# Side-chain replacements in a nanobody directed at a Halarsenatibacter silvermanii nucleotidyltransferase domain protein

Target, the polymerase beta nucleotidyltransferase domain-containing protein of Halarsenatibacter silvermanii: MKNVIPRDHQDQVDKAVEILKEAGCDEIYVYGSILDKDKESSDIDLAVKGCPPDKFFKVYSELMFALDYPVDLIDLDRDKDFAEYLMSKGKLLNVS

Starting nanobody (VHH): QVQLVESGGGLVQPGRSLRLSCAASGYISSIKIIAWYRQAPGKQRELVASIVDDGDTMYADSVKGRFTISRDNGKNTVYLQMNSLKPEDTAVYYCNVRSRHYWGQGTQVTVSS

Predicted structure:
Amino acid sequence: MKNVIPRDHQDQVDKAVEILKEAGCDEIYVYGSILDKDKESSDIDLAVKGCPPDKFFKVYSELMFALDYPVDLIDLDRDKDFAEYLMSKGKLLNVS
Amino acid sequence: QVQLVESGGGLVQPGRSLRLSCAASGYISSIKIIAWYRQAPGKQRELVASIVDDGDTMYADSVKGRFTISRDNGKNTVYLQMNSLKPEDTAVYYCNVRSRHYWGQGTQVTVSS
């Protein structure tokens, strides 16, 4: 299955990537229903590796204000079980 | 699972102040981000202010300089101090964790002459 971000979300994902990179996050991924082109998605689910720990929740709050859609941000360095699940299922799209 | 209950709303004249409270059922110190939202009749719910566990705050442009979010871990409560209230601030105000969750009943703020 080909993972393609819908056009109406692409600008939002690009904005999120810019914000996360500026905060110092190394790797940025999209997951969840936004990757299913046959489903309507109202949320932007993001996952990161290498974010400075003292910046993670600050940048998360910044995304909440910057994006037009509800956002969820997961720290893959802290949530090892969820990270392993997503990686094992190939449900992450690198957008760094 | 933490439950948050809003209070402190009311009817006030323009230019006046109100302080909203958001009381938590669990330890607030374990919650990393708490935010205030509001929903005016016929409008979508909007993010107003947020506070991170390290004390950093953010505000919507429409309320910057007038509203202050704060937290008191000892009282297990988050506050929204609303100064210089305008009729445009009329809404039901909600506190919630992050941007995705079930919503409580909120607290009504009405700013009217």
């Amino acid at each position: 299955m080909k993972n393609v971000i819908p056009r109406d979300h692409q600008d939002q994902v690009d904005k999120a990537v810019e914000i996360l990179k500026e905060a110092g996050c190394d790797e940025i991924y999209v997951y969840g229903s936004i990757l299913d082109k046959d489903k309507e998605s109202s949320d932007i689910d993001l996952a990161v590796k290498g974010c400075p720990p003292d910046k993670f929740f600050k940048v998360y709050s910044e995304l909440m204000f910057a994006l037009d859609y509800p956002v969820d941000l997961i720290d893959l360095d802290r949530d090892k079980d969820f990270a392993e699940y997503l990686m094992s299922k190939g449900k992450l799209l690198n957008v760094s | 699972q933490v439950q948050l209950v809003e209070s402190g709303g009311g009817l006030v004249q323009p230019g006046r102040s109100l302080r909203l409270s958001c009381a938590a059922s669990g330890y607030i110190s374990s919650i990393k981000i708490i935010a205030w939202y509001r929903q005016a009749p016929g409008k979508q719910r909007e993010l107003v202010a947020s506070i991170v566990d390290d004390g950093d705050t953010m505000y919507a442009d429409s309320v910057k300089g007038r509203f202050t979010i704060s937290r008191d871990n000892g009282k297990n409560t988050v506050y929204l101090q609303m100064n210089s209230l305008k009729p445009e601030d009329t809404a039901v105000y909600y506190c919630n964790v992050r941007s995705r969750h079930y919503w409580g009943q909120g607290t009504q703020v009405t700013v009217s002459s």

The site centred on a helical stretch of the target, where the aromatic or nonpolar F57, Y60, M64 and F65 lay among the polar K58, S61 and E62. In the starting model, the binder covered this stretch with CDR1, CDR2, framework residue L47 and R98 of CDR3. CDR3 also reached target D43, P70, D72 and the strand residue V71.

All structures and all changes in binding came from computation, and none was measured. Residues were numbered sequentially along each chain, without an antibody numbering scheme. A script chose the replacements, and each was made in and compared with the current lead, meaning the best design up to that point.

## CDR1 and CDR3 at the helix and the neighbouring strand

In trial 1, K32S in CDR1 left predicted affinity about the same. Serine lay against target F57 as lysine had, which suggested that the long, positively charged side chain offered no net benefit beside this ring.

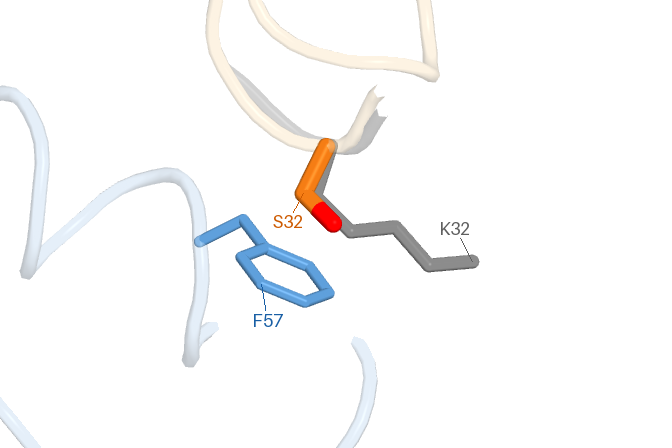
Binder replacement K32S beside target F57, with the old side chain in gray, the new one in orange and the target in blue. In every panel, a dashed line is a polar contact in that particular model; some don't hold up in repeat predictions, and the text doesn't count them.

Trial 2 made R100K in CDR3, and computed binding held steady. Arginine had formed salt bridges with target D43 and D72 and rested on P70, whereas lysine only grazed V71. The charge was conserved but the ion pairs were not, so they apparently contributed little, perhaps because water competes well for charged groups.

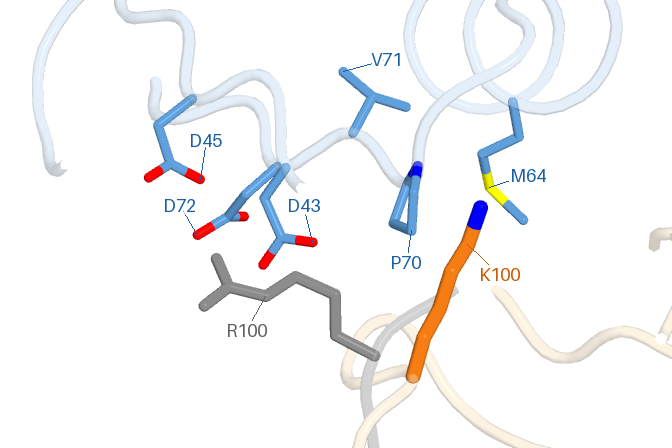
Binder replacement R100K with target D43, P70, V71 and D72 among the residues drawn.

The adjacent replacement S99N, in trial 3, was predicted to be tolerated. The serine hydrogen bond to the backbone of target V71 gave way to marginal contacts with Y60 and D72, and binder R100 lost its salt bridge to target D43. Again, polar contacts from this part of CDR3 seemed dispensable.

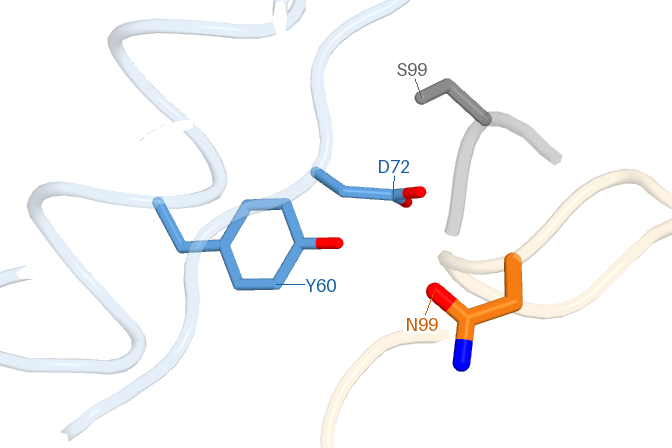
Binder replacement S99N near target Y60 and D72, with the old binder superimposed on the new pose.

Trial 4 introduced A35I in CDR1, with no clear change in the score. Alanine had scarcely reached target M64, while the larger isoleucine packed against it, and binder R98 gained a salt bridge to target D72. However, binder I33 lost its packing against target Y60 and M64, so gains and losses may have cancelled.

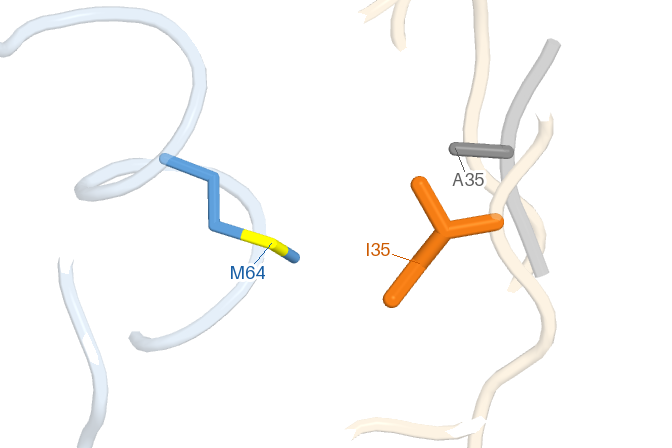
Binder replacement A35I beside target M64.

## Binder positions facing target S61 and F57

With S50W in CDR2, in trial 5, predicted affinity fell sharply. Serine had hydrogen-bonded to target S61 and lain against F65. The variant could not be placed on the target with confidence, so its contacts were unknown. A plausible reading was that an indole ring could not stand in for a small hydroxyl group so close to the helix.

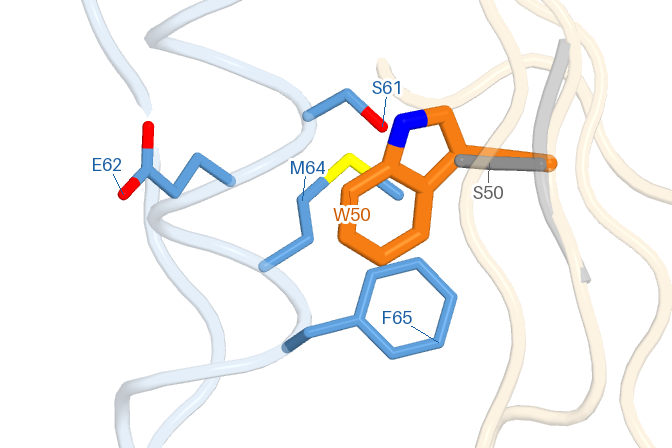
Binder replacement S50W, superimposed on the earlier design's pose, with target S61, E62, M64 and F65.

Trial 6 tested K32Y in CDR1, which was neither superior nor inferior by the score. Tyrosine kept the contact that lysine had made with target F57, but pairing aromatic rings brought no evident benefit. The starting design remained the current lead.

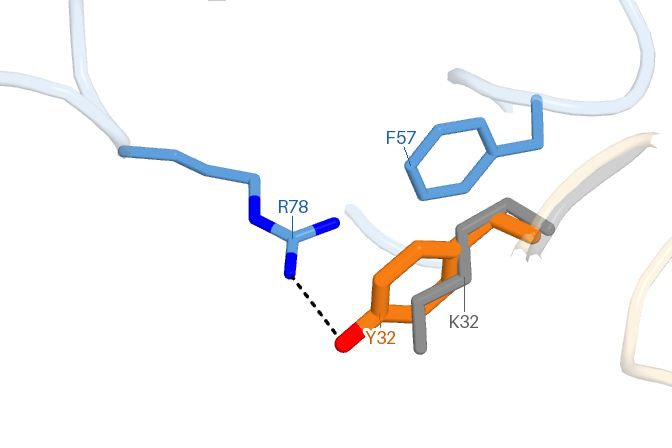
Binder replacement K32Y with target F57 and R78.

In trial 7, K32G raised predicted affinity and was carried forward in the current lead. Unlike lysine, glycine made only glancing contact with target F57, and binder D53 in CDR2 now packed against that ring. Removing the side chain may have let the loops settle differently around F57, possibly helped by the backbone conformations open to glycine. Serine had brought no such gain, so a merely shorter side chain appeared insufficient.

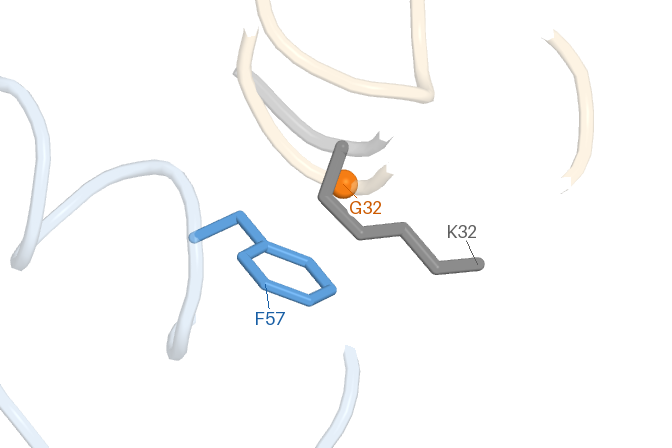
Binder replacement K32G beside target F57.

## CDR3 near target V71 and D72

Trial 8 added S99G to the new lead, and computed binding was essentially unchanged. In this background, binder S99 only brushed target V71 and D72, and glycine made no persistent contact with the target. There was probably little left to lose at this position.

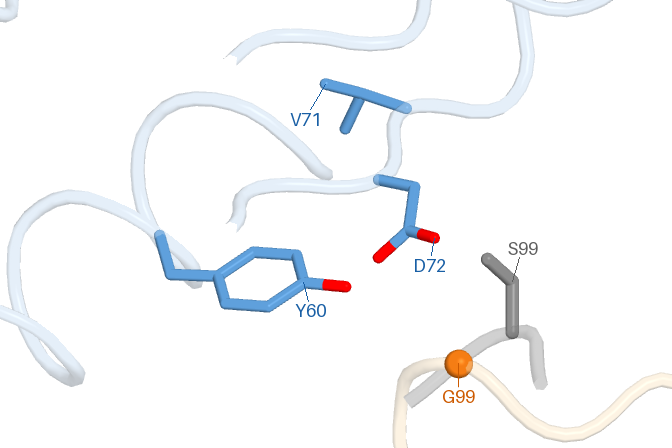
Binder replacement S99G with target Y60, V71 and D72.

## CDR2 and CDR1 along the helical face

V52I in CDR2, the replacement in trial 9, was predicted to be neutral. Valine had packed against target F57, and isoleucine extended that contact to K58. Meanwhile, a salt bridge that binder D54 made with target K58 in the current lead disappeared, which may have offset the extra packing.

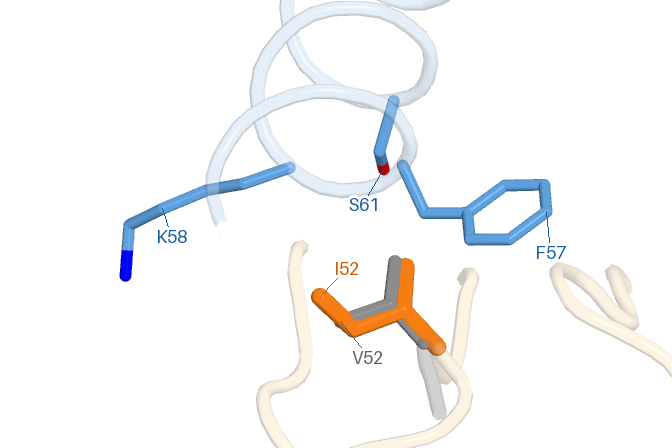
Binder replacement V52I with target F57, K58 and S61.

In trial 10, S50V caused the modelled interface to deteriorate severely. Valine packed against target M64 as well as F65, but could not make the serine's hydrogen bond to S61. Together with the tryptophan result, this suggested that position 50 needed a small, polar side chain despite its nonpolar neighbours. Covering a target hydroxyl without offering it a partner is generally costly, although these variants did not separate that effect from added bulk.

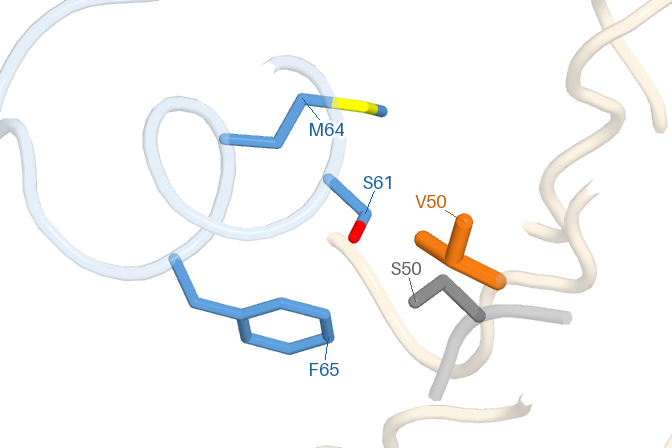
Binder replacement S50V with target S61, M64 and F65.

Trial 11 made V52F, and computed binding went down steeply. Valine had rested against target F57, whereas no reliable arrangement of the complex emerged with phenylalanine. Since isoleucine had been tolerated, the space here probably admitted one more carbon but not a rigid aromatic ring.

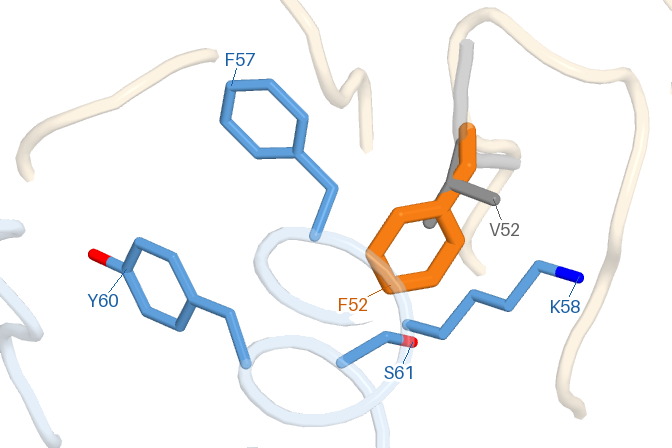
Binder replacement V52F, superimposed on the earlier design's pose, with target F57, K58, Y60 and S61.

G32L in CDR1, examined in trial 12, was far inferior by the score. Leucine packed against target F57 where glycine had hardly touched it, and the contact between binder D53 and that ring was lost. This fitted the idea that a side chain at position 32 hindered a better arrangement of the loops. The contacts did not explain the size of the drop, since lysine, serine and tyrosine had also lain against F57.

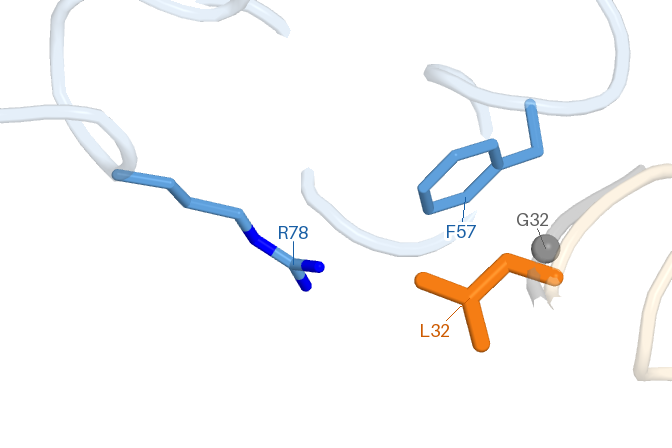
Binder replacement G32L with target F57 and R78.

## Polar positions in CDR3 and CDR2

In trial 13, S99A in CDR3 had no appreciable effect on predicted affinity. The faint contacts of serine with target V71 and D72 vanished, and alanine formed no lasting ones. With asparagine and glycine also tolerated, position 99 appeared to bear little of the interaction.

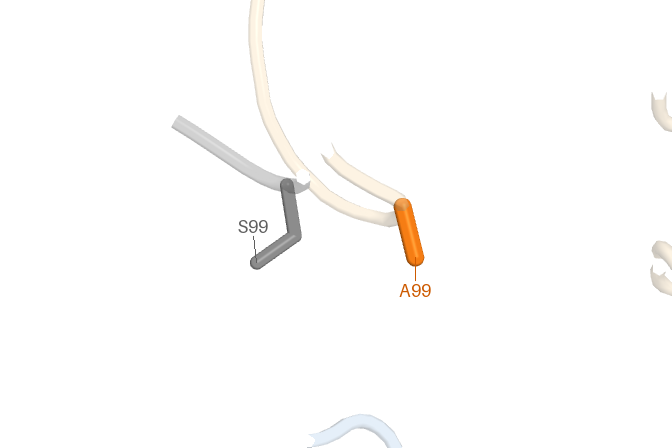
Binder replacement S99A, with the old binder superimposed on the new pose and no target residue near enough to be drawn.

Trial 14 introduced D56N in CDR2, and computed binding stayed about level. The aspartate's salt bridge to target K58 became a slight contact from the neutral amide. Binder D54 also lost its salt bridge to K58, and binder D53 no longer lay against target F57. That these losses were tolerated argued against any of these contacts being essential.

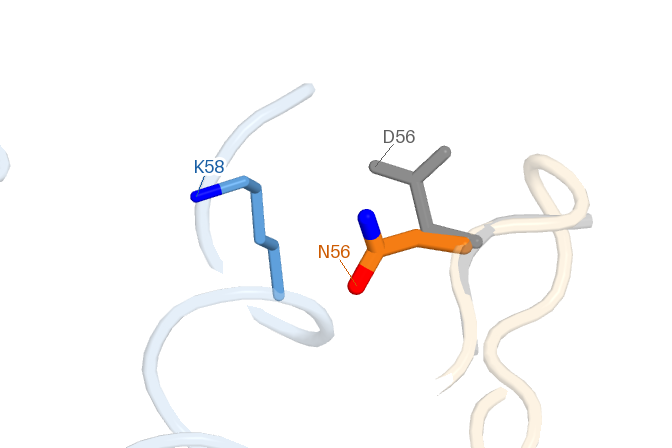
Binder replacement D56N beside target K58.

## The surface around target Y60

With I33L in CDR1, in trial 15, the modelled interface improved, and K32G/I33L became the current lead. In the preceding lead, isoleucine had packed against target F57, S61 and M64. Leucine kept those contacts and added Y60. The two side chains are isomers, but leucine branches farther from the backbone, a shape that probably fitted this largely nonpolar surface better. The gain came despite the loss of contact between binder D53 and target F57, a further reason to doubt that this contact alone explained the benefit of G32.

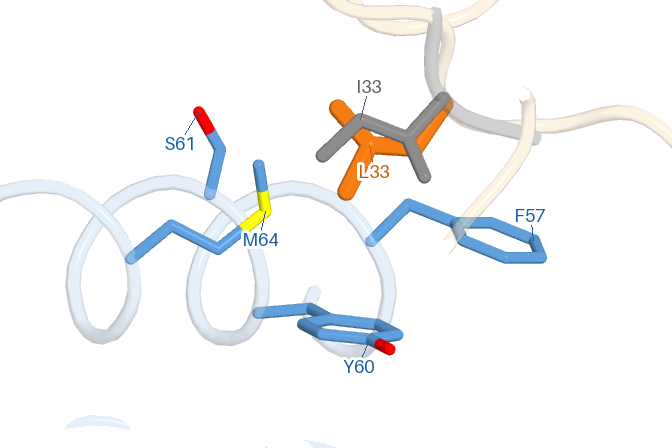
Binder replacement I33L with target F57, Y60, S61 and M64.

Trial 16 tested R98N in CDR3, which was predicted to be tolerated and was not carried forward. Asparagine preserved the arginine's packing against target Y60 and added a hydrogen bond to it. The positive charge thus seemed unnecessary, and the new bond may have done little more than replace one to water.

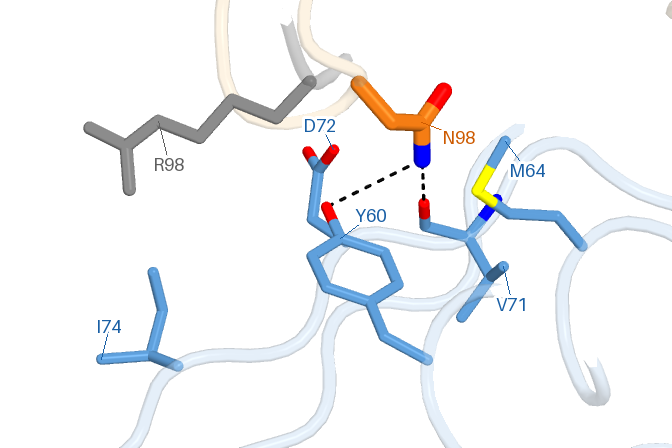
Binder replacement R98N with target Y60, M64, V71, D72 and I74.

## Side chains around target S61

In trial 17, M58V in CDR2 was predicted to be strongly damaging. Methionine had stretched across target S61, E62 and F65, whereas valine retained only F65. The short, branched side chain apparently lacked the reach to cover this part of the helix.

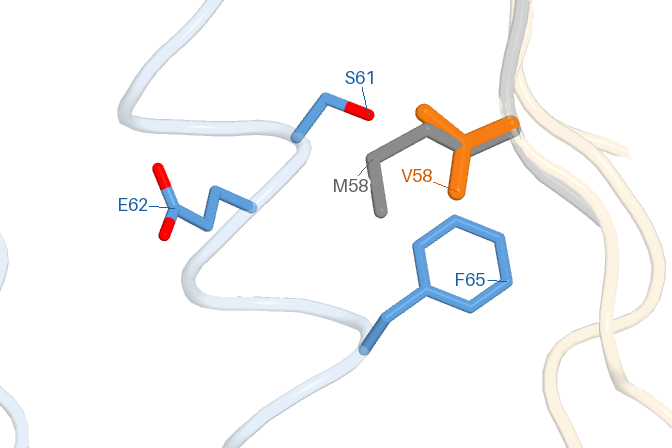
Binder replacement M58V with target S61, E62 and F65.

Trial 18 made M58Y, and predicted affinity fell, though less than with valine. Tyrosine kept the packing against target S61 and F65 but lost E62. The outcomes at this position followed how much of the methionine's footprint survived, suggesting that a long, flexible chain tracked the surface better than either a short branch or a flat ring.

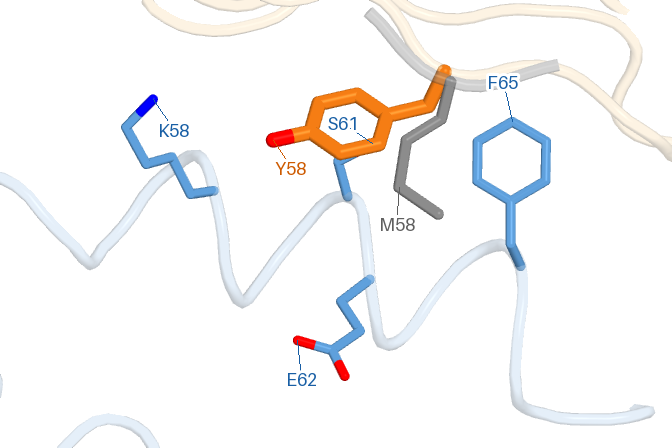
Binder replacement M58Y with target K58, S61, E62 and F65.

After L33A in CDR1, in trial 19, computed binding went down by a large margin. Leucine had contacted target F57, Y60, S61 and M64, while the alanine variant had no dependable placement on the target. A methyl group was presumably too small to fill the space among these residues, consistent with position 33 serving as a hydrophobic anchor.

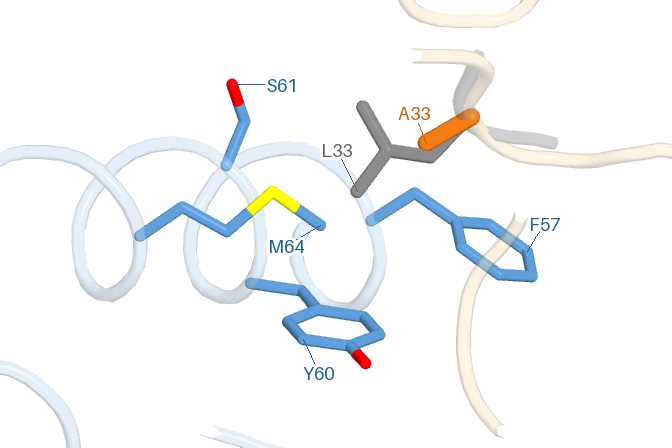
Binder replacement L33A with target F57, Y60, S61 and M64.

## The interface as a whole

The best design was K32G/I33L. It was far superior to the starting nanobody by the score, and its interface was predicted with moderate confidence.

Final sequence: QVQLVESGGGLVQPGRSLRLSCAASGYISSIGLIAWYRQAPGKQRELVASIVDDGDTMYADSVKGRFTISRDNGKNTVYLQMNSLKPEDTAVYYCNVRSRHYWGQGTQVTVSS

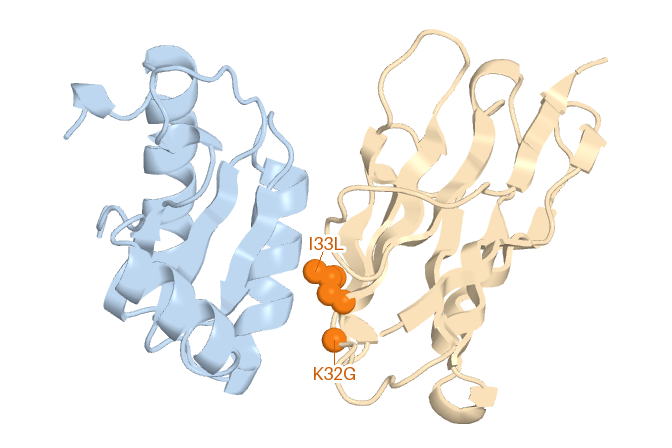
The whole final complex, with the target in pale blue, the binder in pale orange and the replacements K32G/I33L marked as orange spheres.

The predictions favored a binder that fitted closely along the target helix from F57 to F65, with binder positions 33, 50, 52 and 58 appearing to carry the interface. Position 33 did best with leucine against target F57, Y60, S61 and M64, and with glycine before it at position 32. Position 50 favored a small serine hydrogen-bonded to target S61. Position 52 suited valine or isoleucine beside target F57 and K58, and position 58 a flexible methionine across target S61, E62 and F65. Binder L47 also lay against target M64 and F65, but was never varied.

The replacements tried at binder positions 35, 56, 98, 99 and 100 made little difference to predicted affinity, even when salt bridges or hydrogen bonds were gained or lost. The changes to avoid, according to the predictions, were aromatic rings at positions 50, 52 and 58, valine in place of S50, leucine in place of G32, and shortening of L33 or M58.